Designing a minibinder against a Helicobacter DUF2018 protein

The target is a DUF2018 domain-containing protein from Helicobacter, possibly only one domain of it. Its site is largely helical and brings together residues from both ends of the chain.

Target sequence: MDAFFEGTPLQKWQEIILNASPTLVGLELEALLERIAVYEALLEHQGIDIESAFVNYRFDETHKEALRVAKDNLAIESMAKILGNYE

Starting binder, 66 residues: MSERSRRRFREGALRFLRSDGPGMSKRSRLKLLRAAAWIARMMGDEELLREVYEELEEVYRELERD

Predicted structure:
């Protein structure tokens, strides 16, 4: 199989990040940080210890497949935003 | 993959295909098109895949003329 068909959505996301318009990449990276900051603020407002919750979820084998799928979907949607803003 | 993600990617990729890519080298455009084709194949979107390949062929022809 040639290298064109190897990879993961994360690897393709990285390729777009490295090769797309720096302005569009910068806007997407900022949007991702903002989303994280908002989610963390919401969780803290509910009294959740974010660092403990992250570790418990991240290393719990029962969540492994769902997390992989969620990361793939996020990578794909991030790529779509970058590509779609080249108008 | 969710249907929302599939639809959003298709929409974004089609917008990219219509763009001139101002400030983008042909080599960079080629790399982005290859990534888009990979996702289209993974999604099973044969129509998008065909459209991306048509643009890939055009970029290759432009590179050969230079």
């Amino acid at each position: 199989m040639d290298a064109f068909f190897e990879g993961t959505p994360l690897q393709k996301w990285q390729e777009i990040i490295l090769n797309a318009s720096p302005t569009l990449v910068g806007l997407e990276l900022e949007a991702l940080l903002e989303r994280i900051a908002v989610y963390e603020a919401l969780l803290e407002h509910q009294g959740i210890d974010i660092e403990s919750a992250f570790v418990n979820y991240r290393f719990d084998e029962t969540h492994k497949e769902a997390l992989r799928v969620a990361k793939d979907n996020l990578a794909i949607e991030s790529m779509a935003k970058i590509l779609g803003n080249y108008e | 993959m969710s249907e929302r993600s599939r639809r959003r990617f298709r929409e974004g990729a089609l917008r990219f295909l219509r763009s001139d890519g101002p400030g983008m080298s042909k080599r960079s455009r080629l790399k982005l098109l290859r990534a888009a084709a990979w996702i289209a194949r993974m999604m099973g979107d044969e129509e998008l895949l065909r459209e991306v390949y048509e643009e890939l062929e055009e970029v290759y022809r432009e590179l050969e003329r230079d």

Binder helix 1 lies along the target's C-terminal stretch, from N73 to E87, while helix 2 mainly covers the N-terminal stretch, from F4 to A20. All mutations are in the binder, and each variant is made from the parent, the best design so far. Every structure and outcome here reflects a computed view of the interface, not a laboratory measurement.

1. With M1L/R41E, predicted binding holds steady. L1 keeps methionine's contact with target I76 and reaches target N73, while E41 in helix 2 gives up the arginine's packing against target F5. The changes may be minor or may offset each other. The starting design remains the parent.

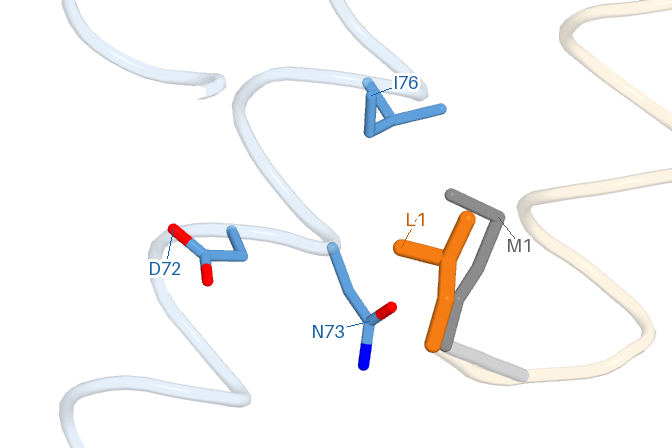
M1L beside target D72, N73 and I76, with the old side chain gray, the new one orange and target residues blue. Each close-up shows one of several predicted models, with close polar atoms joined by dashes; the text goes by what most predictions agree on, which may be fewer bonds.

2. Against the parent, the R4P/Y53F variant loses on predicted affinity. R4 in helix 1 forms a salt bridge with target E77, and Y53 in helix 3 grazes target F4 and F5. The variant cannot be placed reliably. Proline removes the charge and may disturb the helix, but the lost tyrosine hydroxyl could also matter.

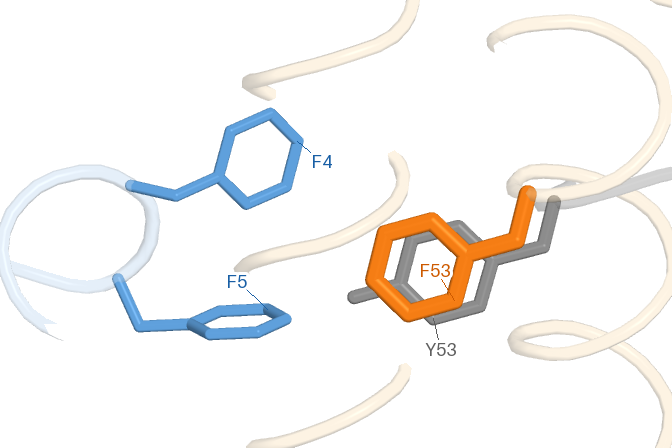
Y53F beside target F4 and F5.

3. R15L/K31H is predicted to weaken binding greatly. In the parent, R15 in helix 1 rests on target G84 and pairs with target E87, while K31 in helix 2 meets target N19. No dependable pose emerges. Both mutations remove positive charge, plausibly a drawback against an acidic target.

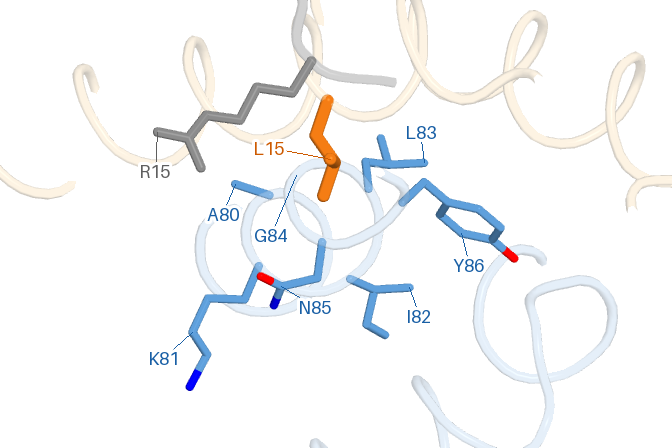
R15L, laid onto the parent's pose, near target residues A80 to Y86.

4. With R15E/S28L, modelled binding weakens. The parent's S28, in helix 2, only brushes target N19, whereas R15 has its salt bridge to target E87. Reversing that charge could turn attraction into repulsion, though the variant's placement is too uncertain to confirm it.

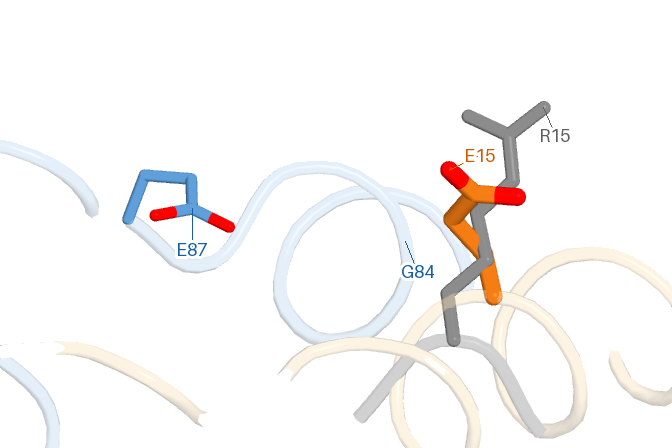
R15E beside target G84 and E87.

5. Against the parent, the R15K/A36I variant wins on predicted affinity. In helix 2, A36 scarcely reaches target L83, and the larger I36 packs against it, although binder L32 loses its own contact there. K15 stays on target G84 and remains positive, but drops the salt bridge. Better hydrophobic filling is a reasonable explanation, though neither mutation is tested alone. Both are carried forward.

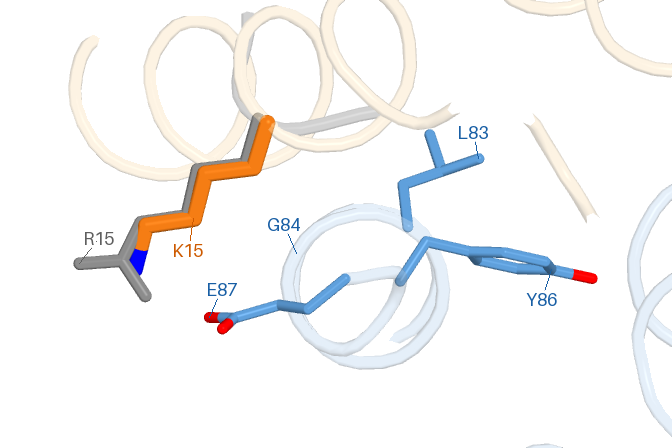
R15K among target L83, G84, Y86 and E87.

6. What M1I/F16N does to computed binding is weaken it sharply. I1 makes only glancing contact with target I76. In helix 1, N16 keeps target L83 but loses target Y86, as do binder S19 and M24. New polar contacts to target N85 and E87 apparently cannot replace the packing around that tyrosine.

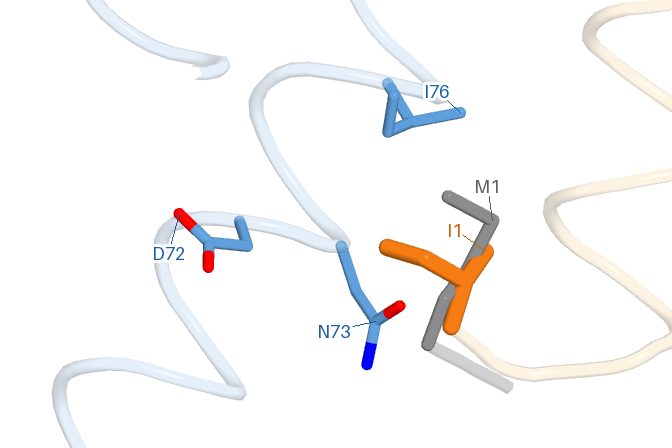
M1I near target D72, N73 and I76.

7. With F9I/M24Y, predicted binding falls steeply. The parent's F9, in helix 1, spans target I76, M79, A80 and L83, and loop residue M24 leans on target Y86. The variant has no trustworthy pose. Isoleucine may underfill the hydrophobic patch, and tyrosine may crowd the loop.

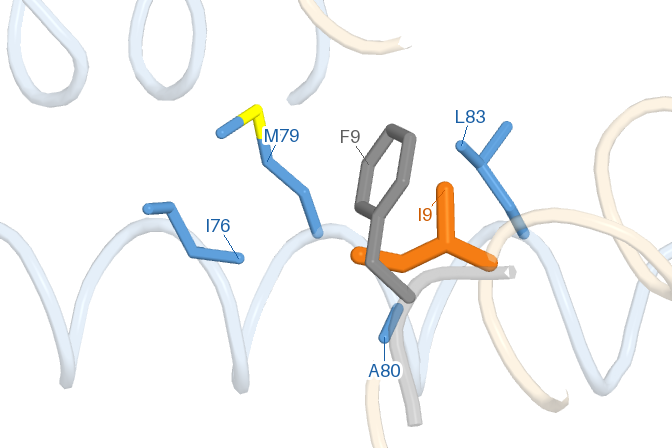
F9I among target I76, M79, A80 and L83.

8. Against the parent, the G12Y/R41Y variant loses heavily on modelled affinity. G12 in helix 1 skims target A80, L83 and G84, and R41 lies against target F5. Glycine lets helices approach closely, so a tyrosine there could force them apart. The variant's contacts are unresolved, however, and R41Y may contribute.

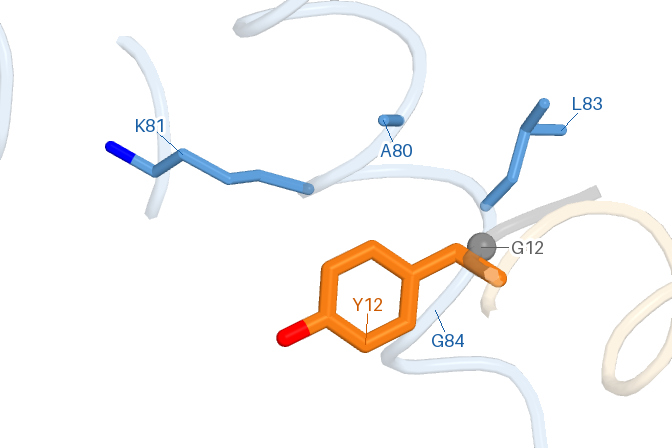
G12Y facing target A80, K81, L83 and G84.

9. F16L/A35D is expected to weaken binding greatly. The parent's F16 covers target L83 and Y86, and A35 in helix 2 sits against target I16. No reliable pose results. Burying a charge beside isoleucine is probably costly, and losing the aromatic ring may add to the cost.

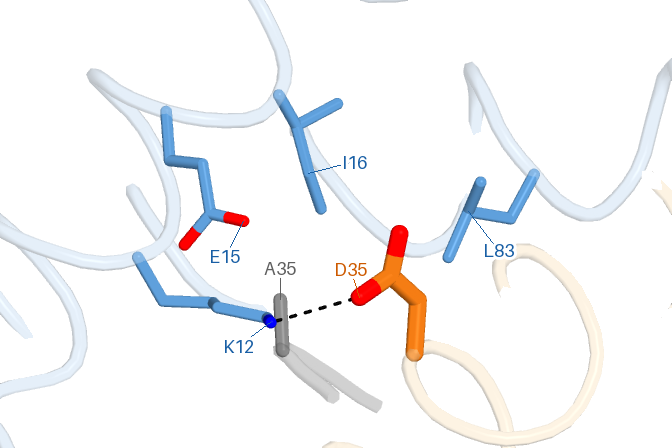
A35D near target K12, E15, I16 and L83.

10. With R34E/W38S, both in helix 2, predicted binding improves. R34 has no stable contact in this parent, whereas E34 packs against target F4. W38 lies across target G7, T8, P9 and K12 and hydrogen-bonds to the backbone of target E6. The small S38 bonds to the backbone of target F4 instead, touching target F5 and K12. Binder A37 and L49 also gain contacts with these phenylalanines, suggesting that the target's N-terminus now has room to settle against the binder. The pair enters the parent.

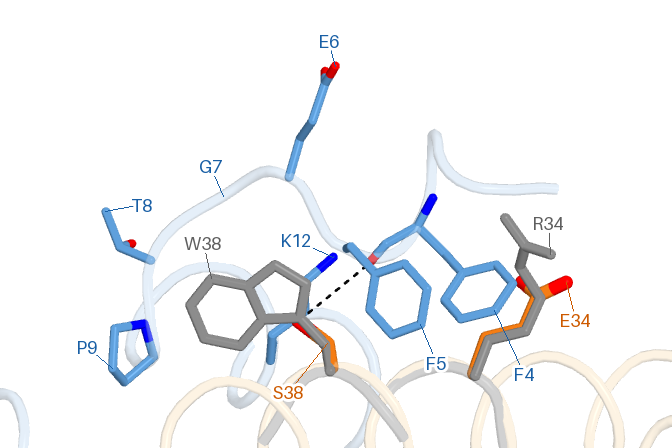
W38S and R34E beside target residues F4 to P9 and K12.

11. Against the parent, the G21F/I36W variant loses by a wide margin on predicted affinity. Loop residue G21 has no lasting target contact, while I36 meets target L83. The new pose is uncertain, but tryptophan may overfill a space that suits isoleucine, and the loop may need glycine's flexibility.

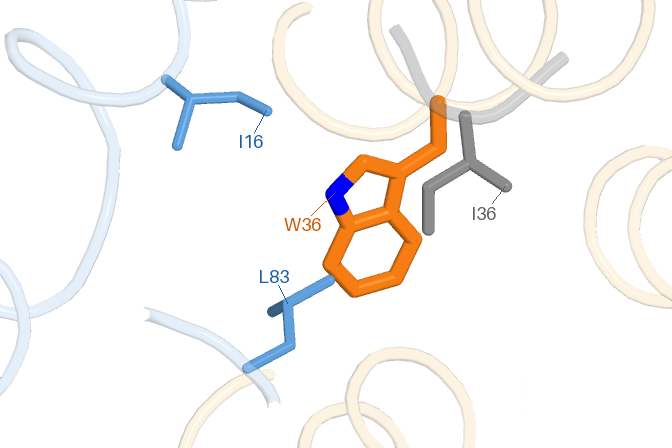
I36W near target I16 and L83.

12. E34D/L49F leaves computed binding about as it is. D34 keeps target F4 and adds a salt bridge to target K12 and a hydrogen bond to the backbone of target F5. In helix 3, F49 touches target F5 as leucine does. Binder S2 and S38 lose hydrogen bonds, perhaps cancelling the gains, and the parent is kept.

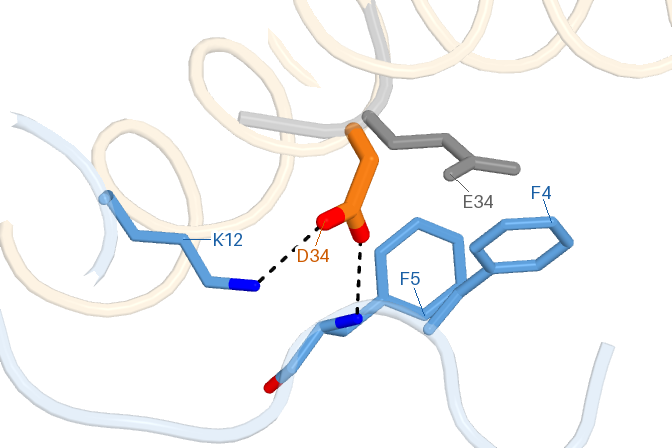
E34D beside target F4, F5 and K12.

13. With S5T/M24L, modelled binding improves. In helix 1, T5 preserves serine's hydrogen bond to target E77 and adds packing against target N73 and I76. L24 holds target Y86 as methionine does, and binder I39 gains target I76. Threonine's extra methyl group plausibly tightens the fit, though the credit belongs to the pair. This variant becomes the parent.

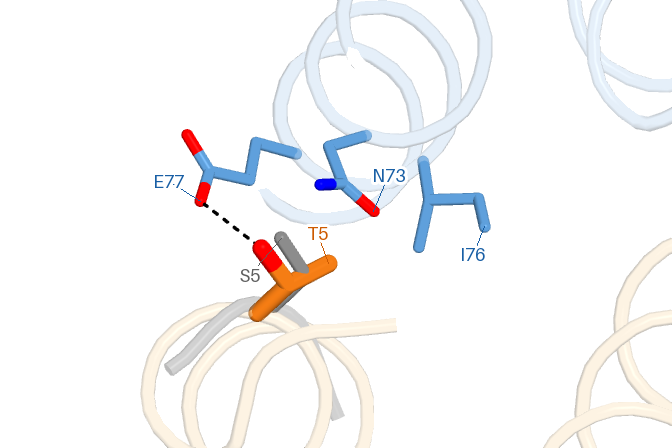
S5T beside target N73, I76 and E77.

14. Against the parent, the G21V/L32I variant loses on computed affinity. In helix 2, L32 touches target I16, N19, A20 and L83, of which I32 retains only N19 and A20. V21 reaches target Y86, but binder L24 loses it. Isoleucine's earlier branching seems less suited to bridging the two target stretches.

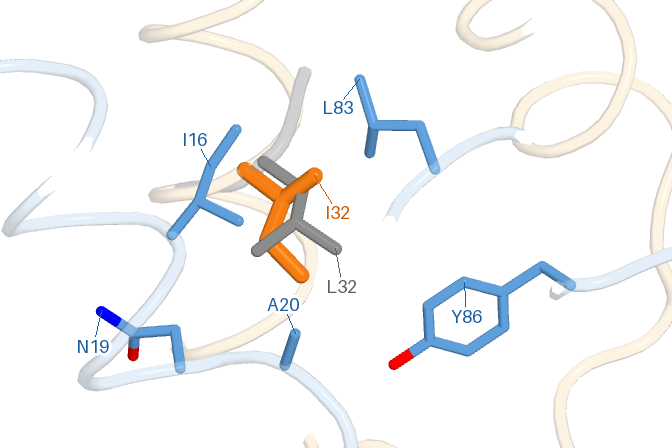
L32I among target I16, N19, A20, L83 and Y86.

15. What L32F/Y53F does to predicted binding is weaken it. F32 keeps leucine's partners and adds target Y86, while F53 stays on target F4 and F5, so their own contacts do not explain the decline. Binder F9, S19 and S28 lose target M79, Y86 and N19 respectively, which may reflect a shifted fit.

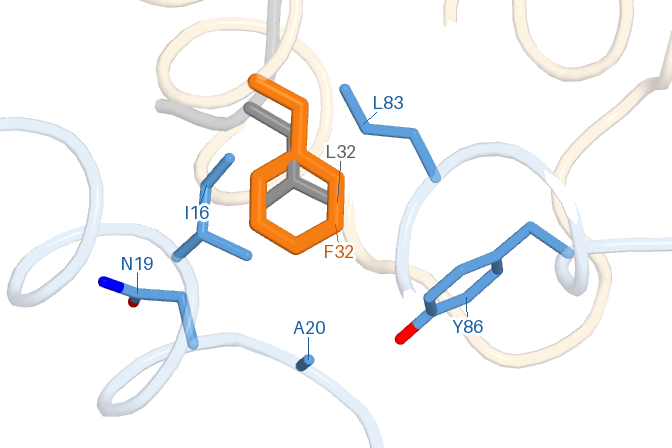
L32F among target I16, N19, A20, L83 and Y86.

16. With A35Y/L56I, predicted binding weakens sharply. Y35 keeps target I16 and hydrogen-bonds to target E15, but binder S28 and L32 lose target N19. In helix 3, I56 gives up leucine's contact with target F4. The bulky tyrosine may prop helix 2 away from the surface.

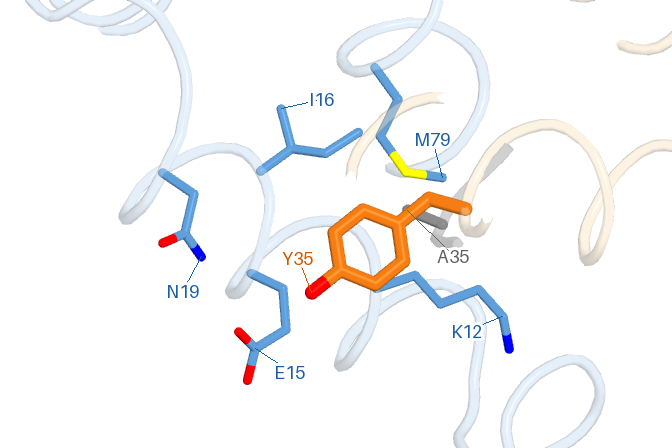
A35Y near target K12, E15, I16, N19 and M79.

17. Against the parent, the R8E/I39K variant loses heavily on expected affinity. R8 in helix 1 pairs with target E77, and I39 in helix 2 nestles among target P9, K12, I76 and M79. No credible pose is found. Each mutation would put like charges together, and lysine would also enter a largely nonpolar pocket.

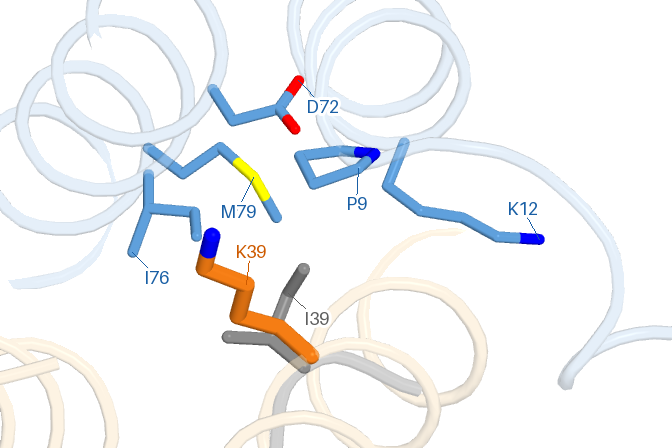
I39K, laid onto the parent's pose, near target P9, K12, D72, I76 and M79.

18. F9L/L24R is predicted to weaken binding. L9 keeps target I76 and A80 but no longer reaches M79 or L83, and R24 lets go of target Y86. The salt bridge from binder R4 to target E77 also disappears. Reduced hydrophobic coverage at both mutated positions is a likely cause.

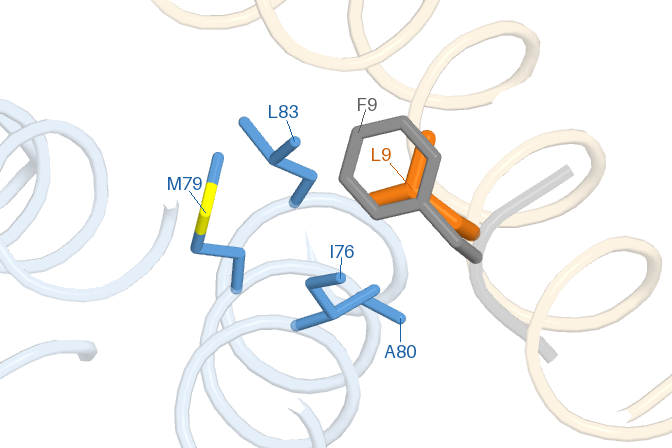
F9L among target I76, M79, A80 and L83.

The best design is variant 13, carrying S5T/R15K/M24L/R34E/A36I/W38S. It is predicted to bind far better than the start, with a confidently modelled interface.

Final sequence: MSERTRRRFREGALKFLRSDGPGLSKRSRLKLLEAIASIARMMGDEELLREVYEELEEVYRELERD

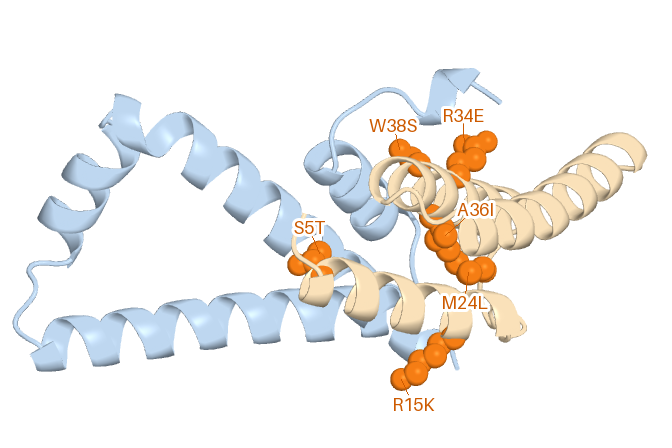
The final complex, with the target pale blue, the binder pale orange and side chains that differ from the start as orange spheres.

The predictions favor a closely fitted hydrophobic center, although paired mutations make each single-position preference an inference. Binder F9 and I39 cover the patch around target I76 and M79, L32 and I36 meet target L83, and F16 and L24 hold target Y86. Aromatic rings appear to suit positions 9 and 16, and medium aliphatic side chains the others. Small residues are favored at binder positions 12, 35 and 38, with target F4 and F5 resting against helices 2 and 3.

At the rim, the predictions favor binder R4, T5 and R8 around target E77, a positive side chain at 15 near target E87, and an acidic one at 34. They disfavor charges in the hydrophobic center, like charges facing each other, large rings where the helices approach closely, and replacing the loop's G21. Extra polar contacts do not appear to repay the loss of existing packing.